Biochemist: The target is a bacterial DUF4160 domain-containing protein: MPTICMFRGIKVYINYRDHLPPHFHAEYGEYSCCITIDDIELLNGCMPNKQLKMLYGWAALHQEELKEDWYLAKLQKELFSIEPLK

The starting antibody Fv, numbered sequentially along its heavy (H:) and light (L:) chains, is: VH: EVQLVQSGAEVKKPGESLKISCKGSGYTFTSSSIGWVRQMPGKGLEWMGDINPKNSKITYSEKFKVQVTISADKSISTAYLQWSSLKASDTAMYYCAREAERISPYSNLALDYWGQGTLVTVSS VL: DIVMTQTPLSLSVTPGQPASISCRSSQSPKDGYPDLGLHWYLQKPGQSPQLLIYKASKRASGVPDRFSGSGSGTDFTLKISRVEAEDVGVYYCSQLHQDPLTFGQGTKVEIK

Here is the predicted structure of the unmutated complex.
């Protein structure tokens, strides 16, 4: 599970050759979820509302980088780290 | 400045072995993969494979998987392409090229810097 | 393997006139971002290839703004707004939406 970002207790990663649609995973304490990259919507799982809003904002700022990491993960190449939410 | 400098032209006979080199400078060698591209006389470009010098992971095009060996020595910033037994059909220009660095705007495997090429001629 | 088809294969252009080169992939990429793996290279006579356009539309460092790339899905285009003598050479598109990386067959651009 290649971690691409960590901020404010949230761990974000993208799995190699994961299923469509393009998405990333987030973990916060006992919570976990998947969020789509194109639409930035909760795909499954659960996340406290505050962290989910931070994830949506972070994903919106870094959407191009998320697309690039998804692309690289599909090819089983090394992923880039993305700047944390400030 | 990033440079990829390849070993010189080779004239060989069928059945001989050959190892050509590509030395990278002007960047952190382990931060980027090095790919190999063949150009047969009068023909287009063919991707042969690449190597990630950081972890030595090698990817081959299926066409070339059993024909060549790709390797690297990160201590001297050098990638290699080698044949154990050359054939006349191996006559071609061989380029090395750097896959763009991870933080580069070319990060999606663009070949951003190319060596000058190594001409390999295999004839009786 | 994904086959990249370029049209035309040869193009003879009057200096100062525009040129357009098409690159089409053999498969519709439904599961990723094909533009992120779509690049253009120029091989000038007697030289190594050089990166011209990356990610379908972004110019490499030092590439004049008369070069532009566009497209999505299976259809991509390289345009030169006004061809100059230094633009002579063979233009290649490449893709890495799926392994292996493949190049188009090349488009030779000449000055008439």
């Amino acid at each position: 599970m290649p971690t691409i970002c960590m901020f404010r207790g949230i761990k974000v990663y993208i799995n190699y050759r994961d299923h469509l649609p393009p998405h990333f995973h987030a973990e916060y304490g006992e919570y976990s979820c998947c969020i789509t990259i194109d639409d930035i919507e909760l795909l499954n799982g659960c996340m406290p509302n505050k962290q989910l809003k931070m994830l949506y904002g972070w994903a919106a700022l870094h959407q191009e980088e998320l697309k690039e990491d998804w692309y690289l993960a599909k090819l089983q190449k090394e992923l880039f780290s993305i700047e944390p939410l400030k | 400045e990033v440079q990829l400098v390849q070993s010189g032209a080779e004239v060989k006979k069928p059945g001989e072995s050959l190892k050509i080199s590509c030395k990278g400078s002007g960047y952190t060698f382990t931060s980027s993969s090095i790919g190999w591209v063949r150009q047969m006389p009068g023909k287009g470009l063919e991707w042969m494979g690449d190597i990630n010098p950081k972890n030595s992971k090698i990817t081959y095009s299926e066409k070339f998987k059993v024909q060549v060996t790709i390797s690297a020595d990160k201590s001297i910033s050098t990638a290699y392409l080698q044949w154990s037994s050359l054939k006349a059909s191996d006559t071609a220009m061989y380029y090395c090229a750097r896959e763009a660095e991870r933080i580069s705007p070319y990060s999606n495997l663009a070949l951003d810097y190319w060596g000058q090429g190594t001409l390999v001629t295999v004839s009786s | 393997d994904i086959v990249m088809t370029q049209t035309p294969l040869s193009l003879s252009v009057t200096p100062g006139q525009p040129a357009s080169i098409s690159c089409r992939s053999s498969q519709s990429p439904k599961d990723g971002y094909p533009d992120l793996g779509l690049h253009w290279y120029l091989q000038k006579p007697g030289q190594s290839p050089q990166l011209l356009i990356y990610k379908a539309s972004k110019r490499a460092s030092g590439v004049p703004d008369r070069f532009s790339g566009s497209g999505s899905g299976t259809d991509f285009t390289l345009k030169i707004s006004r061809v100059e003598a230094e633009d002579v050479g063979v233009y290649y598109c490449s893709q890495l939406h799926q392994d292996p990386l493949t190049f188009g067959q090349g488009t030779k651009v000449e000055i008439k």

Structural biologist: Every structure and binding effect we discuss is computed rather than measured.

Biochemist: Would H:T59->P + H:R102->K strengthen the grip?

Structural biologist: No, predicted binding stays roughly level, so the start remains the working design. H:59 makes no steady contact either way. H:K102 loses arginine's packing against target F80, and links to target E68 and E78 lapse elsewhere, suggesting these contacts are dispensable.

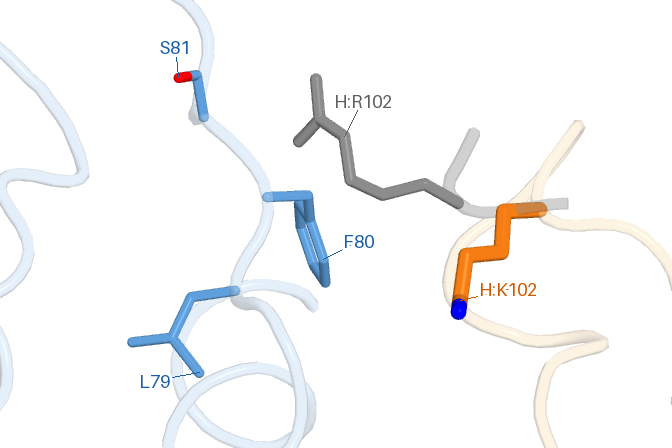
H:R102->K near target L79, F80 and S81, with the old side chain gray, the new orange and target residues blue. Here and below, any dashes link polar atoms that lie close in one sampled model; the description keeps to bonds found in a majority of the models.

Biochemist: Does L:Y33->N + L:L96->D match, exceed or fall short of the working design?

Structural biologist: It is predicted to fall far short, with no reliable pose. L:Y33 had nestled among target P22, D38, K67 and W70, hydrogen-bonding to D38, while L:L96 lay against target L75. Small polar replacements probably sacrifice that packing, though either could be responsible.

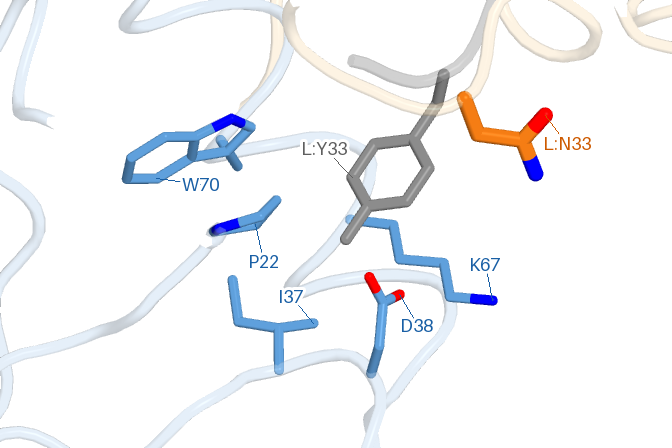
L:Y33->N, laid onto the earlier pose, near target P22, D38, K67 and W70.

Biochemist: Does L:D31->T weaken or strengthen the grip?

Structural biologist: Neither, by prediction. Aspartate's salt bridge to target K74 goes, as does a backbone bond from L:H97. Threonine may compensate by touching target Y71 and making a backbone hydrogen bond to W70.

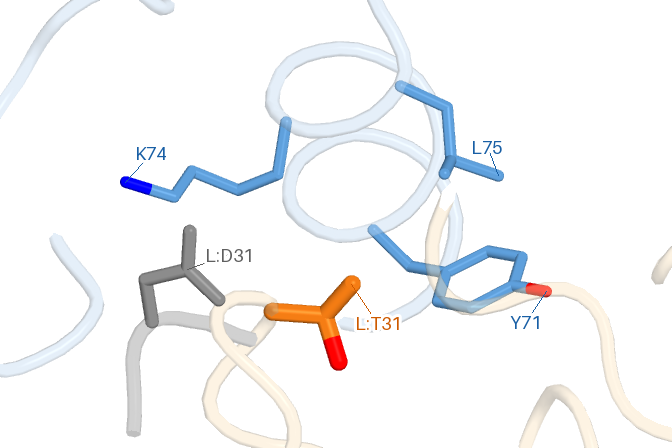
L:D31->T near target Y71, K74 and L75, with the old binder laid onto the new pose.

Biochemist: Suppose H:I103->G + L:H97->Y were present. Would the binder be poorer?

Structural biologist: No, it is expected to be about as good, and neither swap stays. H:103 hardly engages the target, and L:97 keeps its backbone bond to target K74, which needs no particular side chain. H:R102 gains a salt bridge to target E78 without evident net benefit.

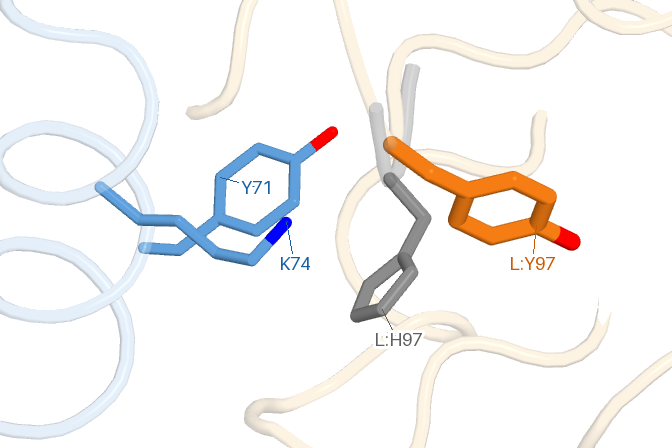
L:H97->Y beside target Y71 and K74.

Biochemist: What is the net effect of H:L109->F?

Structural biologist: A predicted gain, making this the working design. Leucine, in the third heavy-chain binding loop, touched only target K77; the larger ring also reaches Y71, L72 and L75. Covering that hydrophobic helical surface seems to outweigh contacts lost with target E68 and E78.

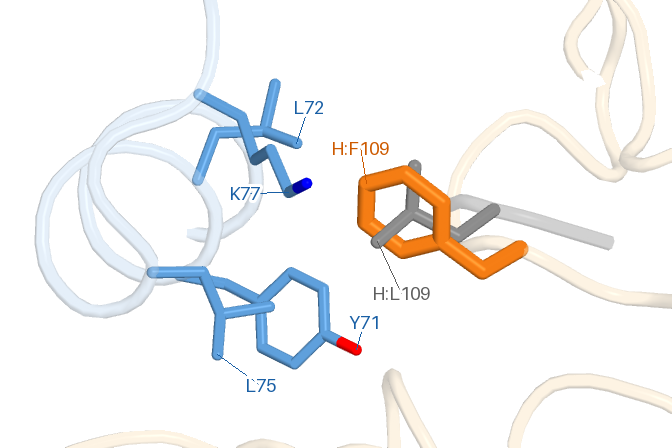
H:L109->F against target Y71, L72, L75 and K77.

Biochemist: Would L:D99->P tighten the grip?

Structural biologist: No, the modelled grip weakens. Aspartate only grazed target L75, whereas proline rests against it, so the contacts don't explain the loss.

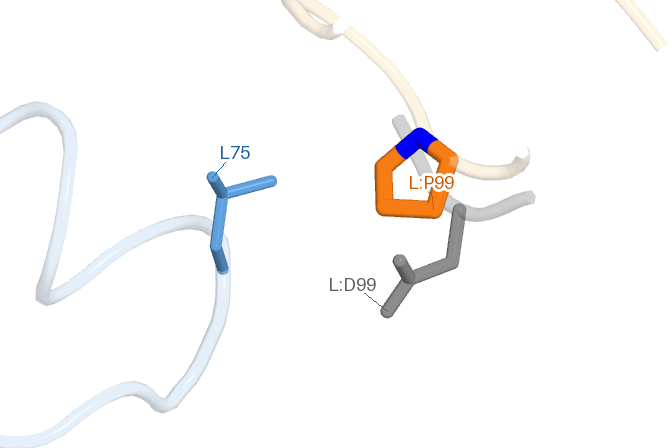
L:D99->P beside target L75.

Biochemist: How does H:N108->F + L:K55->S compare with the working design?

Structural biologist: Its predicted binding falls short. H:108 extends its contact from target Y71 to E68 and L72, but L:55 loses its salt bridge to E68. Crowding that carboxylate with a ring while removing its partner may be costly, though the two effects aren't separated.

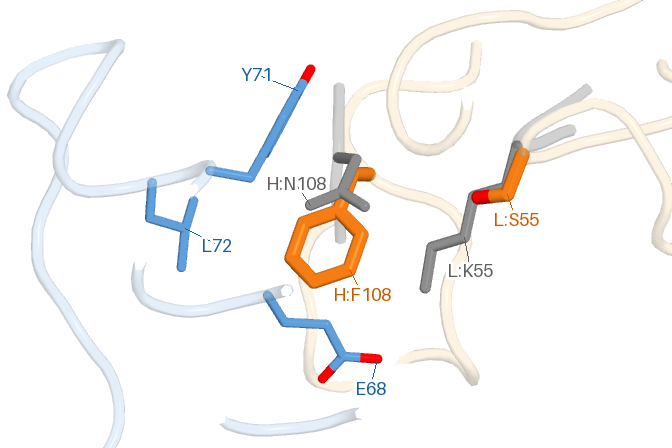
H:N108->F + L:K55->S near target E68, Y71 and L72.

Biochemist: Does L:L36->W loosen or tighten the hold?

Structural biologist: It loosens the predicted hold greatly, leaving no trustworthy pose. Leucine sat against target K67, E68 and Y71, and tryptophan is probably too bulky to fit there along the helix.

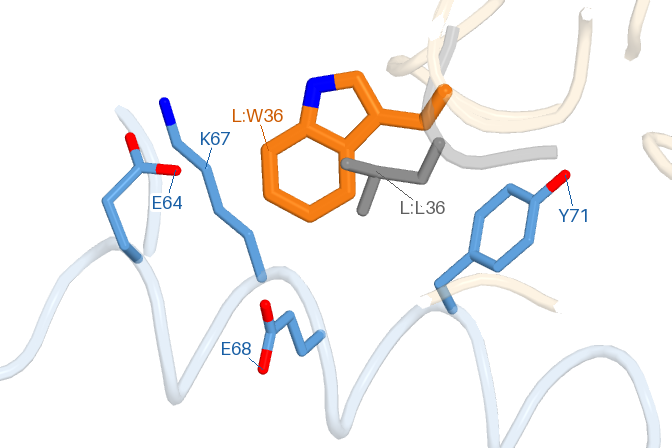
L:L36->W near target E64, K67, E68 and Y71.

Biochemist: With L:G37->F, would the binder be poorer?

Structural biologist: Yes, poorer in the prediction. Glycine just brushed target Y71. Phenylalanine presses against it, but H:N108, H:F109 and L:L36 all lose contact with that tyrosine. The ring apparently displaces useful packing, which new contacts with target E64 and E68 don't repay.

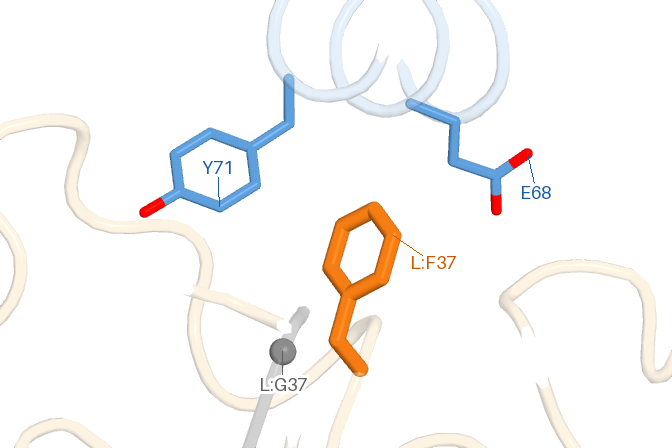
L:G37->F beside target E68 and Y71.

Biochemist: What does H:F109->K + L:Y33->Q do overall?

Structural biologist: It brings a large predicted loss, and the binder cannot be placed with confidence. Two rings go, one from the target's Y71 patch and one from beside its P22 and W70. Flexible polar side chains probably replace them poorly, but their shares of the loss are unknown.

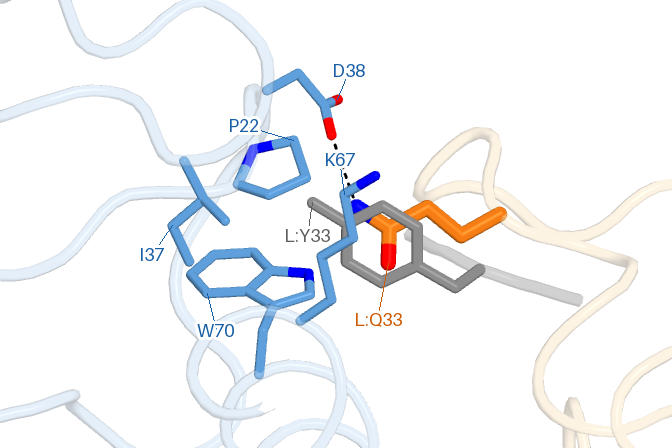
L:Y33->Q near target P22, D38, K67 and W70.

Biochemist: Would H:N108->G + L:L96->F strengthen binding?

Structural biologist: No, computed binding hardly moves, so the working design stands. H:108 trades packing against target Y71 for a backbone hydrogen bond. L:96 keeps its own backbone bond to Y71 and shifts from target L75 to K77, apparently an even exchange.

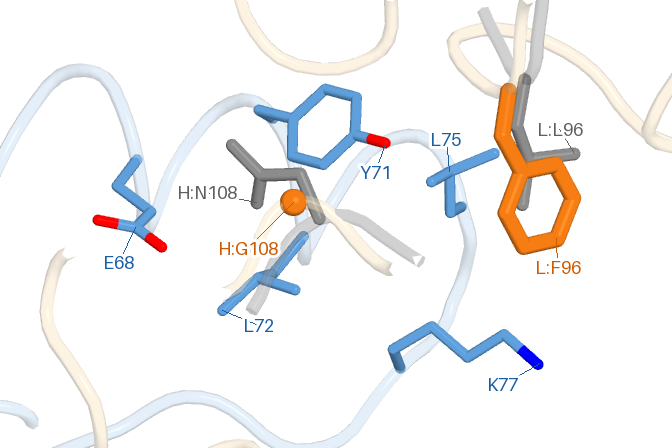
H:N108->G + L:L96->F near target Y71, L75 and K77.

Biochemist: Does H:R102->Y + L:Y33->V match, beat or trail the working design?

Structural biologist: It is predicted to trail badly, without a dependable pose. H:R102 had touched target E78 and hydrogen-bonded to its backbone. Valine at L:33 lacks tyrosine's reach and cannot hydrogen-bond to target D38 through its side chain. I suspect that swap, though it isn't isolated.

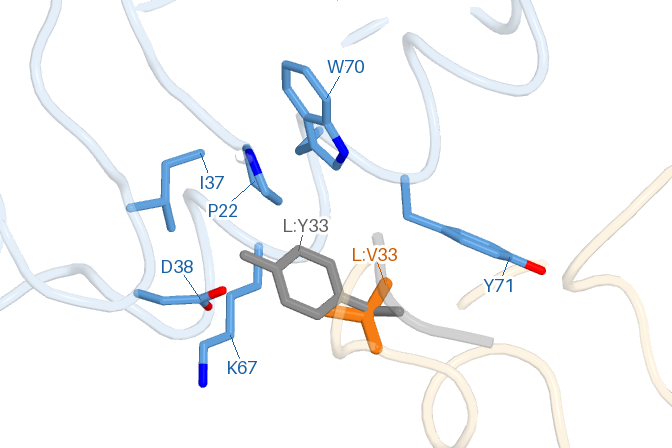
L:Y33->V near target P22, D38, K67 and W70.

Biochemist: Does H:N108->G + L:L96->Y weaken or strengthen the grip?

Structural biologist: It strengthens the predicted grip, and both swaps enter the working design. H:G108 again makes a backbone bond to target Y71. L:Y96 keeps leucine's contacts with target Y71 and L75, adding packing and a hydrogen bond to K77. Only a hydroxyl distinguishes this from the L:F96 design, so that group appears to make the difference.

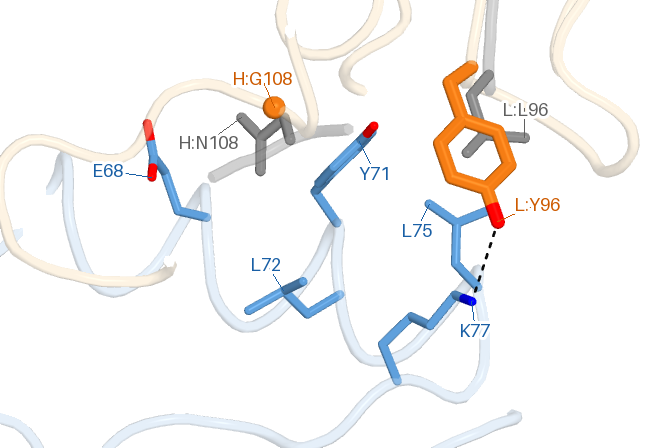
H:N108->G + L:L96->Y near target Y71, L75 and K77.

Biochemist: Suppose we have H:S33->D + H:F109->L. Is the binder poorer?

Structural biologist: No, it is predicted to be far better, and becomes the working design. H:S33 had no steady contact; now H:D33, H:D50 and H:E99 all form salt bridges with target K77. H:L109 gives up target L75 but keeps Y71, L72 and K77, and H:R102 also reaches L72. The acidic cluster is the likelier cause, since leucine earlier did worse than phenylalanine, but the swaps come together.

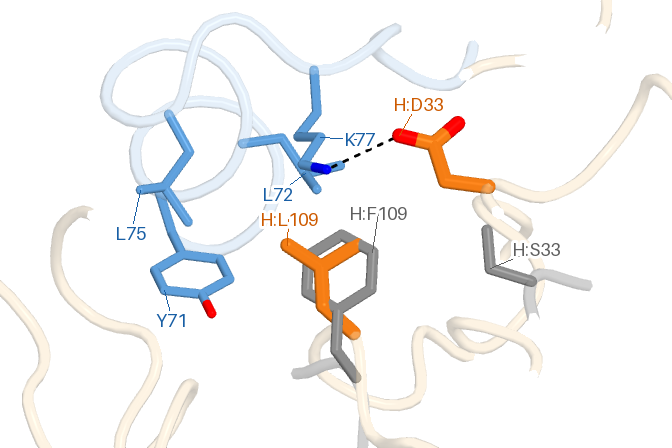
H:S33->D + H:F109->L near target Y71, L72, L75 and K77.

Biochemist: What is the net effect of H:R102->W + L:Y33->K?

Structural biologist: A loss in computed binding. H:W102 meets target F80 but abandons L72 and the bonds to E78. L:K33 forms a salt bridge with target D38 and still touches K67, but loses P22 and W70. Either change could account for the drop.

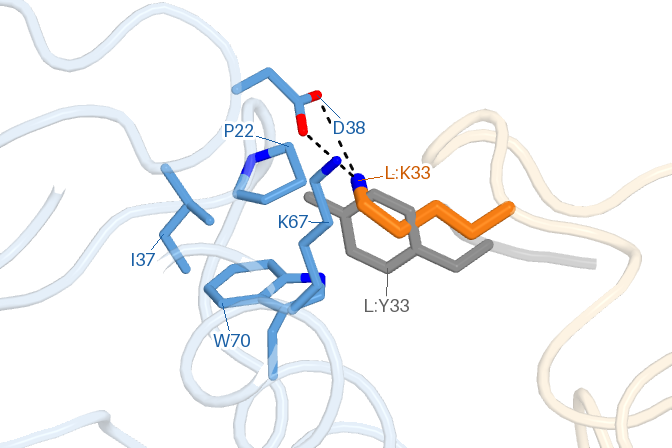
L:Y33->K near target P22, D38, K67 and W70.

Biochemist: Would L:D99->E strengthen the grip?

Structural biologist: No, it is predicted to weaken it. Aspartate only skimmed target R17 and L75. The longer glutamate forms a salt bridge with R17, and L:H97 regains its backbone bond to target K74, so the contacts leave this loss unexplained.

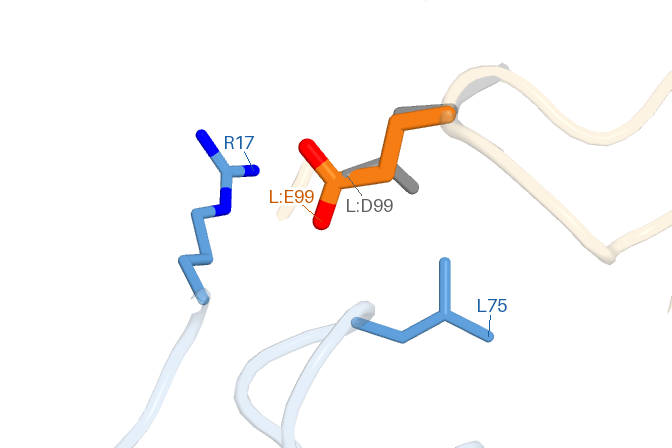
L:D99->E near target R17 and L75.

Biochemist: Which design is best overall?

Structural biologist: The one carrying H:S33->D + H:N108->G + L:L96->Y, with H:109 back at leucine. It is predicted to bind far better than the start, with a confidently modelled interface.

Its sequence is: VH: EVQLVQSGAEVKKPGESLKISCKGSGYTFTSSDIGWVRQMPGKGLEWMGDINPKNSKITYSEKFKVQVTISADKSISTAYLQWSSLKASDTAMYYCAREAERISPYSGLALDYWGQGTLVTVSS VL: DIVMTQTPLSLSVTPGQPASISCRSSQSPKDGYPDLGLHWYLQKPGQSPQLLIYKASKRASGVPDRFSGSGSGTDFTLKISRVEAEDVGVYYCSQYHQDPLTFGQGTKVEIK

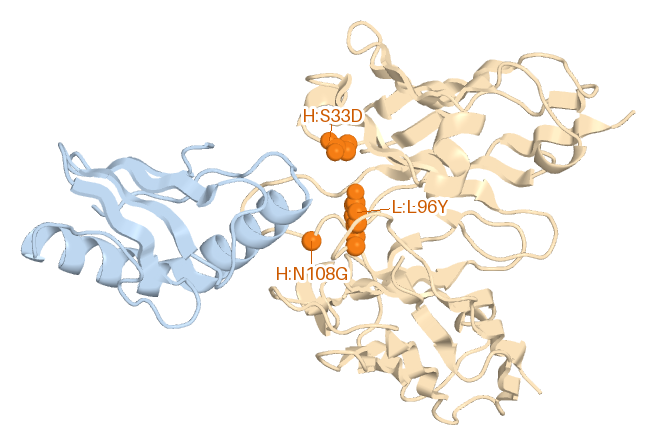
The whole final complex, with the target pale blue, the binder pale orange and side chains that differ from the start as orange spheres.

Biochemist: What does this target want from a binder?

Structural biologist: The predictions favor close packing around target Y71, bordered by matched charges. That means acids at H:33, H:50 and H:99 around target K77, a hydrophobic side chain at H:109, and tyrosine at L:96 against target L75 and K77, paired with glycine at H:108. They also favor keeping L:K55 opposite target E68 and L:Y33 among target P22, D38 and W70. Every design replacing that tyrosine fares worse, although each includes another swap.

They disfavor large rings at L:36 and L:37, and proline or glutamate at L:99. An added contact, even a salt bridge, does not by itself improve predicted binding.